Reading the interface of a minibinder and a phage protein

The starting design is a 63-residue minibinder that lays two helices and a C-terminal tail against a phage protein from Sharonstreetvirus, possibly just one domain of it. Every structure and outcome here is a computer model's view of the interface, not a laboratory finding.

Target: MPKLTRIYVKVTADEVMGIHTDNSGMQFSLGVVMAQVFEMEIGETPFLLAVHLATNGHKYVVTDVRSGCQWPDHIQQAHFHDEQGRKLGLVAAAKQYVDDYLTRAARNQAGPMKVAARIVSWPPIRDALVEAEVIEPDEIYPVIE

Starting design: SKREEIRRGYRRYLRRQKEIQERQDEFESEEELQEELRRLRRSFLRFVERVTGKKAEFFNLQV

Predicted structure:
Amino acid sequence: MPKLTRIYVKVTADEVMGIHTDNSGMQFSLGVVMAQVFEMEIGETPFLLAVHLATNGHKYVVTDVRSGCQWPDHIQQAHFHDEQGRKLGLVAAAKQYVDDYLTRAARNQAGPMKVAARIVSWPPIRDALVEAEVIEPDEIYPVIE
Amino acid sequence: SKREEIRRGYRRYLRRQKEIQERQDEFESEEELQEELRRLRRSFLRFVERVTGKKAEFFNLQV
Repeated sequence: MPKLTRIYVKVTADEVMGIHTDNSGMQFSLGVVMAQVFEMEIGETPFLLAVHLATNGHKYVVTDVRSGCQWPDHIQQAHFHDEQGRKLGLVAAAKQYVDDYLTRAARNQAGPMKVAARIVSWPPIRDALVEAEVIEPDEIYPVIE
Repeated sequence: SKREEIRRGYRRYLRRQKEIQERQDEFESEEELQEELRRLRRSFLRFVERVTGKKAEFFNLQV
């Protein structure tokens, strides 16, 4: 059984939870989810991704760990099955979702390099974690083990 | 106050989440683990709704 870990994610801003502002001016609060973390190369750039339940719902989503931002939409039911109809685990389903997204993006003139650049442009969550005193200013996040 | 009550509830939710993480090897299947996590989240969201009188709206941010 794959091991889940806790990661921080950006959620809709809420004064009770605490409000942070990133360099783009976006306001958010910090959430914590139980995720399976996996690496995936997109446009020659390695990304650390997390698959987990959405913070307010029953659907599985993919989040970019560095930024804490969710990829668009959610993992569809079809992504949980292979070509033979056998049920897939959470990471395999997440990878199918990502491949499907990349295929559709390429058809709409956004190749993998362009998608990667867009994700890299998402402001990191790290400064909010330092501000909230969840990590020290010199701590690395995400932690590489 | 309502704020203080929600903050206490949120800390309780996070403590339980950490306990489930620490004991995840005790679950018989991934499905059982995920169902427990769903129950915990649902319980917290219902708690927030009871305190505020409105549905909790903590959505993941998409860019």

The first helix runs past target Val16, Val32, Arg6 and Met34, and the second covers target Leu4 and Leu53. The tail pairs its backbone with target Lys10, Thr12 and Gln70. Below, residues are the binder's unless marked as the target's. Each mutant is compared with the parent, the best design so far.

What does Gln34Phe/Arg41Gln do to the second helix? Gln34 grazes target Leu4, Leu53, Tyr60 and Leu90. Arg41 lies on target Leu53 and Thr55 and hydrogen-bonds to the backbone of target Ala54 and Gly57.

Prediction: The mutant is far more likely to bind, by the model, and becomes the parent. Phe34 packs against all four residues that glutamine only grazed, while Gln41 keeps the Leu53 and Ala54 contacts. An aromatic ring plausibly suits this hydrophobic patch, though the two mutations share the credit.

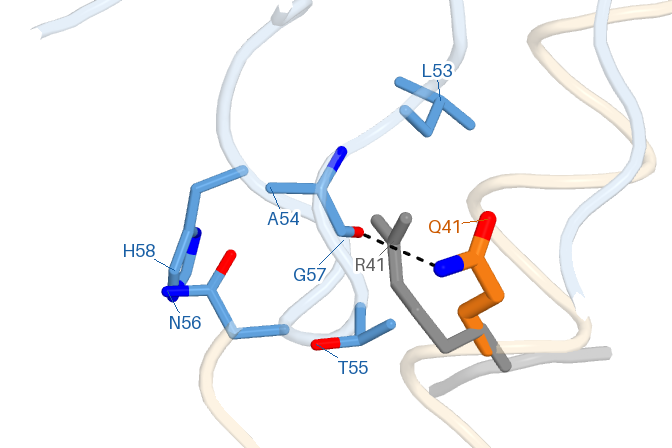
Arg41Gln beside target Leu53, Ala54 and Gly57, with the old side chain gray, the new one orange and target residues blue. In every panel, a dashed line is a polar contact in that particular model; the text follows the consensus of the predictions, so the two can differ.

How does Glu30Gln/Arg38Ala/Arg42Pro/Phe58Trp fare? Glu30 hydrogen-bonds to target Gln36 and Leu90. Both arginines bond to the backbone of the target's Gly57 loop, and Phe58 rests on target Asp14 and Met17.

Prediction: It is expected to bind more weakly, so the parent stays. The arginines' hydrogen bonds vanish, Gln30 loses target Leu90, and Trp58 moves to target Val11. Proline may also strain the helix.

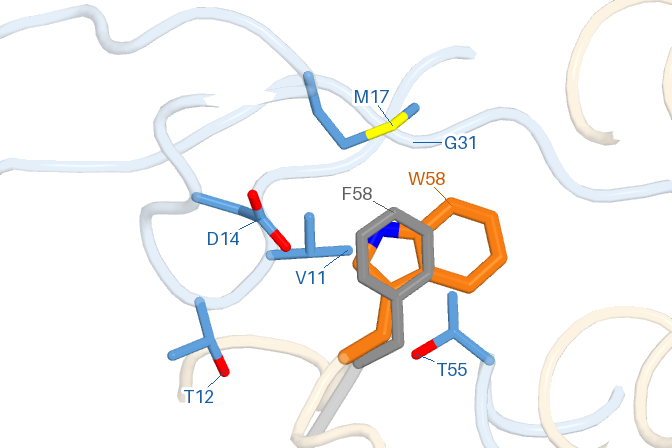
Phe58Trp near target Val11, Asp14 and Met17.

What about Gln17Val/Asp25Glu/Arg38Gln/Leu45Gln? Gln17 hydrogen-bonds to the backbone of target Val32, and Asp25 forms a salt bridge with target Lys3. Arg38 holds the target's Gly57 loop, where Leu45 touches Asn56.

Prediction: Binding is far less likely, and the model cannot place the mutant reliably. Valine's side chain cannot hydrogen-bond and glutamine lacks arginine's reach, so both helices may lose an anchor.

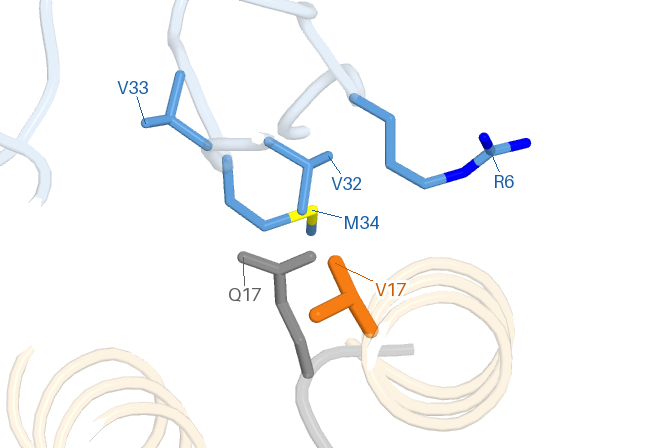
Gln17Val beside target Arg6, Val32 and Met34.

What happens with Tyr13Ala/Gln17Trp in the first helix? Tyr13 only brushes target Val32, while Gln17 bonds to it and packs against target Arg6 and Met34.

Prediction: The model expects much weaker binding. The binder shifts, Ala13 makes no lasting contact, and Trp17 rests on target Val32 without the hydrogen bond. Arg3, Arg7 and Tyr10 lose polar contacts too. Tryptophan may be too bulky for glutamine's place.

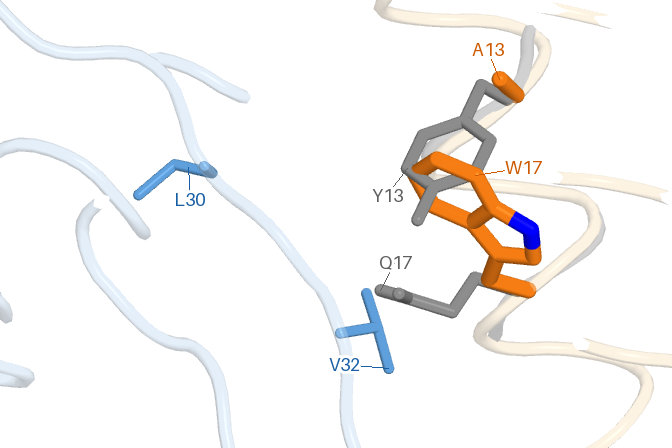
Gln17Trp and Tyr13Ala near target Leu30 and Val32, with the old binder overlaid on the new pose.

Does Arg7Met/Glu30Asp/Leu61Val change the picture? Arg7 bonds to the backbone of target Val16, and Glu30 to target Gln36 and Leu90. In the tail, Leu61 sits against target Lys10, Val11, Met26 and Phe28.

Prediction: Modelled binding is about the same, and the parent is kept. Met7 packs on target Val16, Asp30 loses its hydrogen bonds, and Val61 no longer reaches target Phe28. The tail keeps its backbone pairing and adds a bond from Val63 to target Gln70, perhaps offsetting the losses.

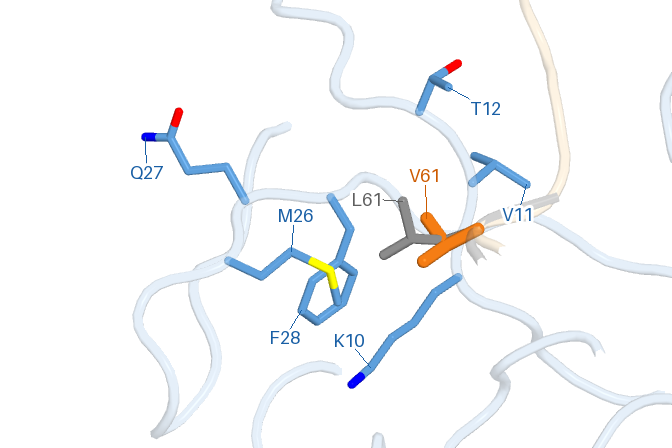
Leu61Val among target Lys10, Val11, Met26 and Phe28.

How is Arg7Gln/Gln24His/Gln41Glu received? All three original residues hydrogen-bond to the target's backbone, at Val16, Leu4 and Ala54 respectively.

Prediction: This mutant is much less likely to bind, with no dependable pose in the model. One possible cause is that Glu41, unlike glutamine, cannot donate a side-chain hydrogen bond to a backbone carbonyl.

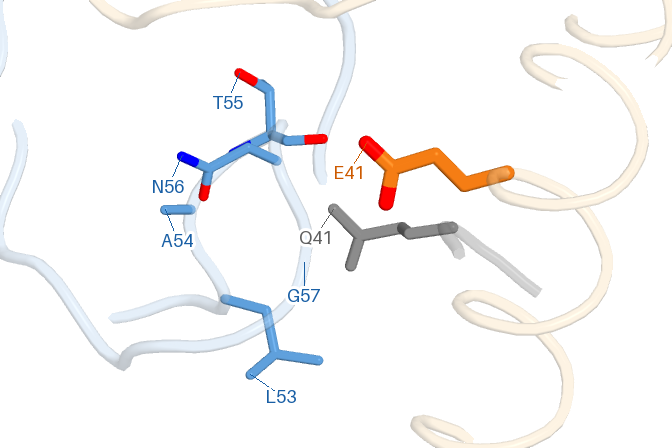
Gln41Glu beside target Leu53, Ala54 and Thr55.

What follows from Lys18Asn/Glu30Tyr/Asn60Arg? Lys18 lies against target Arg6, a like charge. Glu30 bonds to target Gln36 and Leu90, and Asn60 ties the tail to target Thr55 through both side chain and backbone.

Prediction: Far weaker binding is expected. Asn18 scarcely meets target Arg6, and Tyr30 spreads over the target's N-terminus. Arg60 leaves target Thr55 to pair with target Thr12, as Phe59 did. The tail seems to slip, perhaps because arginine cannot copy asparagine's short-range bonds.

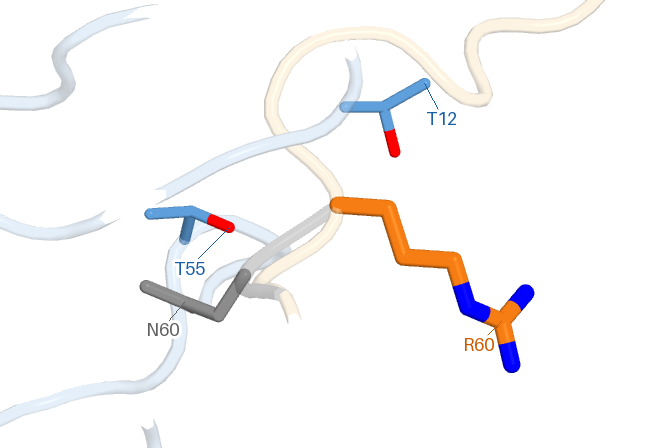
Asn60Arg near target Thr12 and Thr55, with the old binder overlaid on the new pose.

What does the tail make of Glu57Ser/Gln62Leu? The backbone of Glu57 bonds to target Thr12, while Gln62 lies on target Gln70 and bonds to target Asp73.

Prediction: The likelihood of binding is essentially unchanged in the model, so neither mutation is kept. Ser57 retains the backbone bond, and Leu62 takes up contacts that belonged to Leu61, including target Val11 and Phe28. The tail apparently slides, one leucine standing in for another.

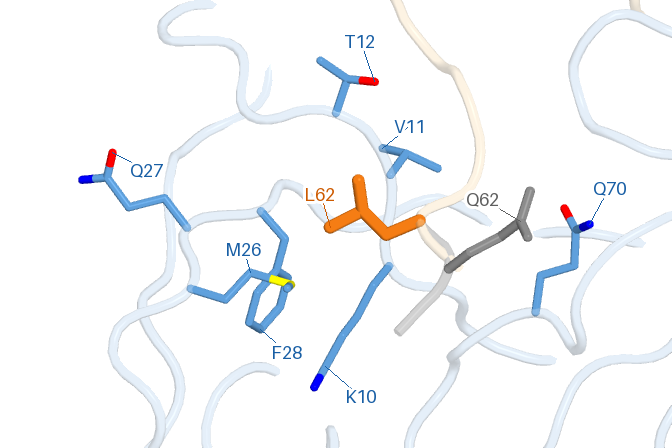
Gln62Leu near target Lys10, Val11, Phe28 and Gln70.

Where does Gln21Leu/Gln24Arg/Phe58Asn/Gln62Phe lead? Gln21 touches target Met34, and Gln24 touches target Lys3 and Leu4. Phe58 covers target Met17, and Gln62 meets target Gln70.

Prediction: By the model, binding becomes far less likely, and no convincing complex forms. Arg24 could be repelled by target Lys3, and Asn58 gives up a hydrophobic surface, but the cause remains open.

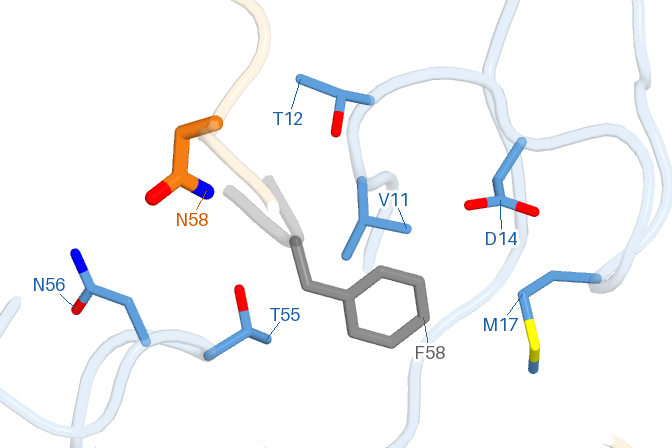
Phe58Asn near target Asp14, Met17 and Thr55, with the mutant overlaid on the parent's pose.

What comes of Arg38Glu/Arg42Lys? Arg38 packs on target Leu53 and bonds to the backbone of target Gly57 and His58, and Arg42 also bonds to that glycine.

Prediction: The mutant is predicted to bind more weakly. Glu38 only skims target Leu53, and Lys42 finds no regular partner. The target's loop probably favors arginine's long reach and multiple hydrogen-bond donors.

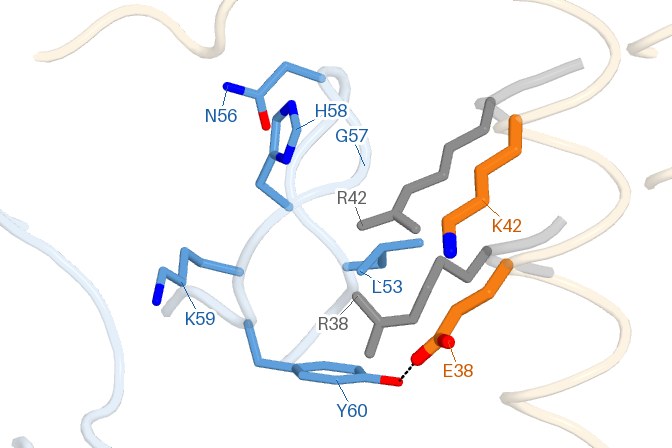
Arg38Glu and Arg42Lys beside target Leu53, Gly57 and His58.

How about Gln24Val/Phe58Leu/Gln62Phe/Val63Leu? Gln24 bonds to target Leu4, Phe58 covers target Met17, Gln62 lies on target Gln70, and Val63 touches target Cys69 and Trp122.

Prediction: Tighter binding is predicted, and this mutant becomes the parent. Phe62 packs on target Gln70 and Pro72, and Leu63 on target Met26 and Trp122, while Val24 and Leu58 make only light contact. Better hydrophobic packing at the tail's end may explain the gain. Phe62 also appeared in the mutant with Arg24 and Asn58, so its company evidently matters.

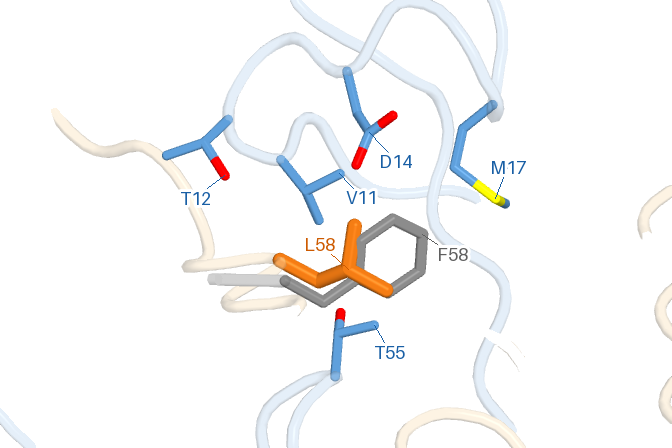
Phe58Leu near target Val11, Thr12, Met17 and Thr55.

What is the effect of Phe27Tyr/Glu31Gly? Phe27, between the helices, brushes target Met1. Glu31, early in the second helix, forms a salt bridge with target Lys87.

Prediction: Computed binding is much weaker. Tyr27 behaves like phenylalanine, but the salt bridge is gone, and Glu30 and Phe34 lose some contacts too. Flexible glycine may loosen this end of the helix as well as removing a charge.

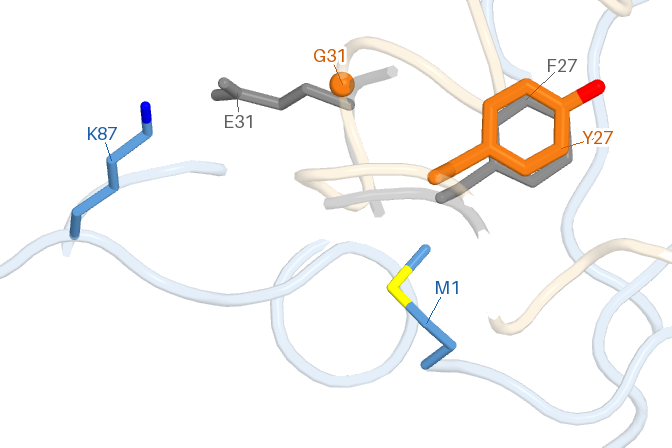
Phe27Tyr and Glu31Gly with target Met1 and Lys87.

And Glu32Asp/Leu33Val/Leu63Gln? Glu32 has no consistent target partner, Leu33 packs on target Met1, Pro2 and Leu4, and Leu63 on target Met26 and Trp122.

Prediction: The model finds this mutant more likely to bind, making it the parent. Asp32 stays clear of the target, Val33 keeps target Pro2 and Leu4, and Gln63 keeps target Trp122. These contacts alone do not explain the gain, but Gln21, Val24 and Glu30 add packing on the target's N-terminus, perhaps given room by the smaller valine.

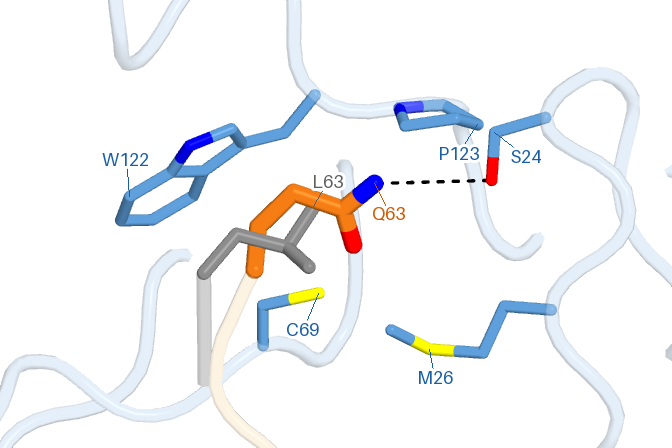
Leu63Gln near target Met26, Cys69 and Trp122.

How does Gln17Val/Val24Arg/Arg38Gln/Phe62Tyr turn out? Gln17 bonds to target Arg6 and Val32, and Arg38 to target Gly57 and His58. Val24 packs on target Pro2 and Leu4, and Phe62 on target Gln70 and Pro72.

Prediction: The modelled chance of binding falls steeply, with no trustworthy pose. Val17 and Gln38 coincided with this result before, again suggesting lost anchors, though Arg24 has a similar history.

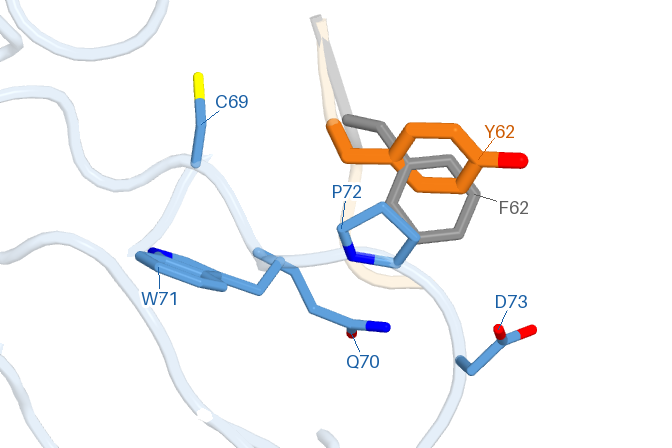
Phe62Tyr beside target Gln70, Pro72 and Asp73.

What does Ile20Glu/Glu57Arg/Gln63Met bring? Ile20 lightly touches target Leu4, Glu57 skims target Thr12 and Asn56, and Gln63 rests on target Trp122.

Prediction: Binding is far less likely by the model, which settles on no clear arrangement. Such modest contacts hardly account for that, although a charge at position 20 might disturb the nearby hydrophobic packing.

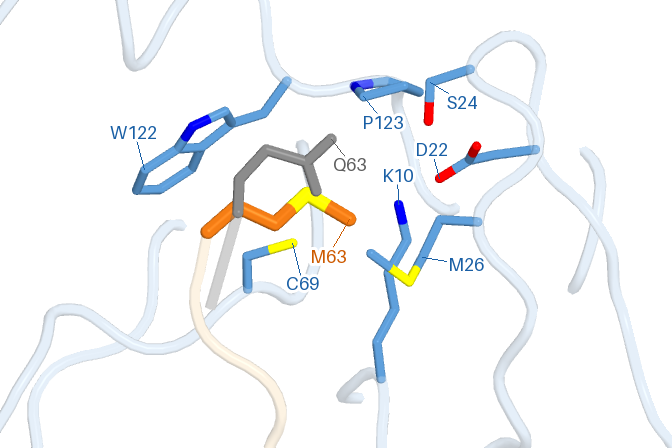
Gln63Met near target Met26, Cys69 and Trp122.

What happens under Val24Ile/Ser29Gly/Phe44Val/Leu58Gln? Val24 sits on target Pro2 and Leu4. Ser29 and Phe44 graze target Met1 and Met17 respectively, and Leu58 packs on target Met17 and Thr55.

Prediction: The mutant is expected to bind far more weakly. The pose shifts, Ile24 and Val44 lose steady contact, and Gln58 moves to target Val9, Thr63, Gly68 and Gln70. A polar residue at 58 may unseat the tail, while a smaller one at 44 may weaken the binder's fold.

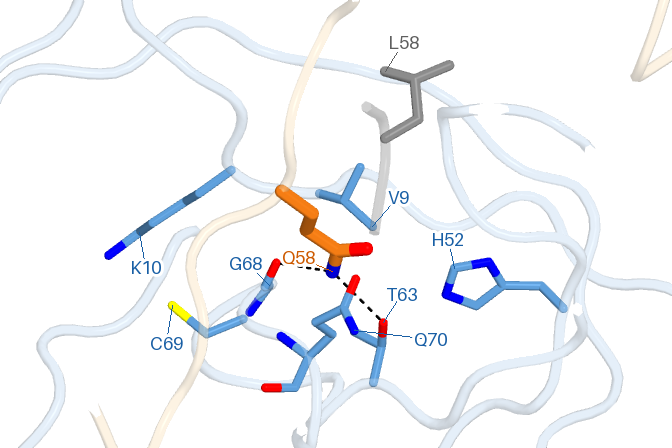
Leu58Gln near target Val9, Thr63, Gly68 and Gln70, with the old binder overlaid on the new pose.

What does Val24Ile/Phe44Met do? Again, Val24 rests on target Pro2 and Leu4, and Phe44 just reaches target Met17.

Prediction: Weaker binding is predicted, so the parent stays. Ile24 adds target Met1, but Val33 loses target Leu4, Leu58 loses its bond to target Thr12, and Met44 has no stable contact. Isoleucine may crowd its neighbors, or the phenylalanine ring may support the fold.

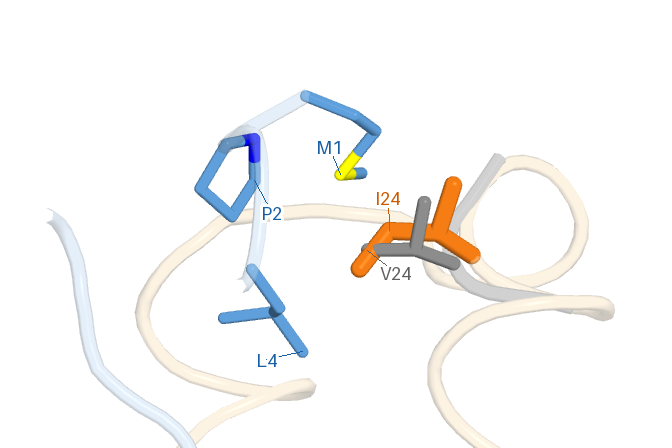
Val24Ile beside target Met1, Pro2 and Leu4.

The best design overall is therefore the Glu32Asp/Leu33Val/Leu63Gln mutant, which inherits Gln24Val, Gln34Phe, Arg41Gln, Phe58Leu and Gln62Phe. Its interface is confidently modelled, and it is predicted to bind far more tightly than the starting design.

Final design: SKREEIRRGYRRYLRRQKEIQERVDEFESEEDVFEELRRLQRSFLRFVERVTGKKAELFNLFQ

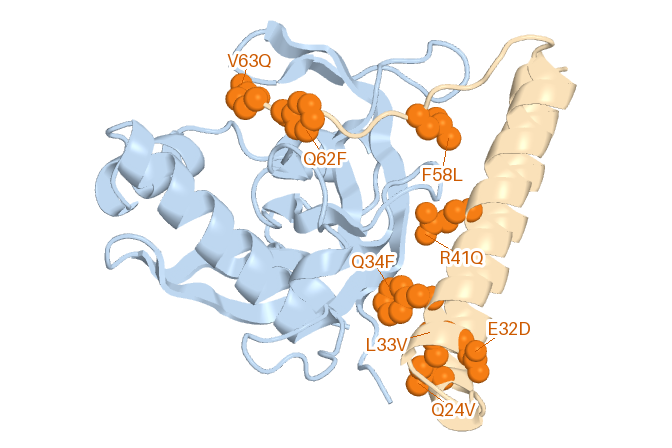
The final complex, with the target pale blue, the binder pale orange and side chains that differ from the start as orange spheres.

Since mutations always came in groups, each position's preference is an inference. On the helices, the predictions favor an aromatic residue at 34 against target Leu4, Leu53, Tyr60 and Leu90, and compact hydrophobic residues at 24 and 33 against target Pro2 and Leu4. They also favor polar anchors: Gln17 for target Arg6 and Val32, Glu31 for target Lys87, and Arg38 and Gln41 for the backbone of target residues 54 to 58.

In the tail, they favor backbone pairing with target Lys10, Thr12 and Gln70, Asn60 for target Thr55, and hydrophobic side chains at 58, 61 and 62. They argue against replacing Gln17, Arg38 or Phe44, and against arginine at 24 or 60, acids at 20 or 41, polar residues at 58, and glycine or proline in the second helix.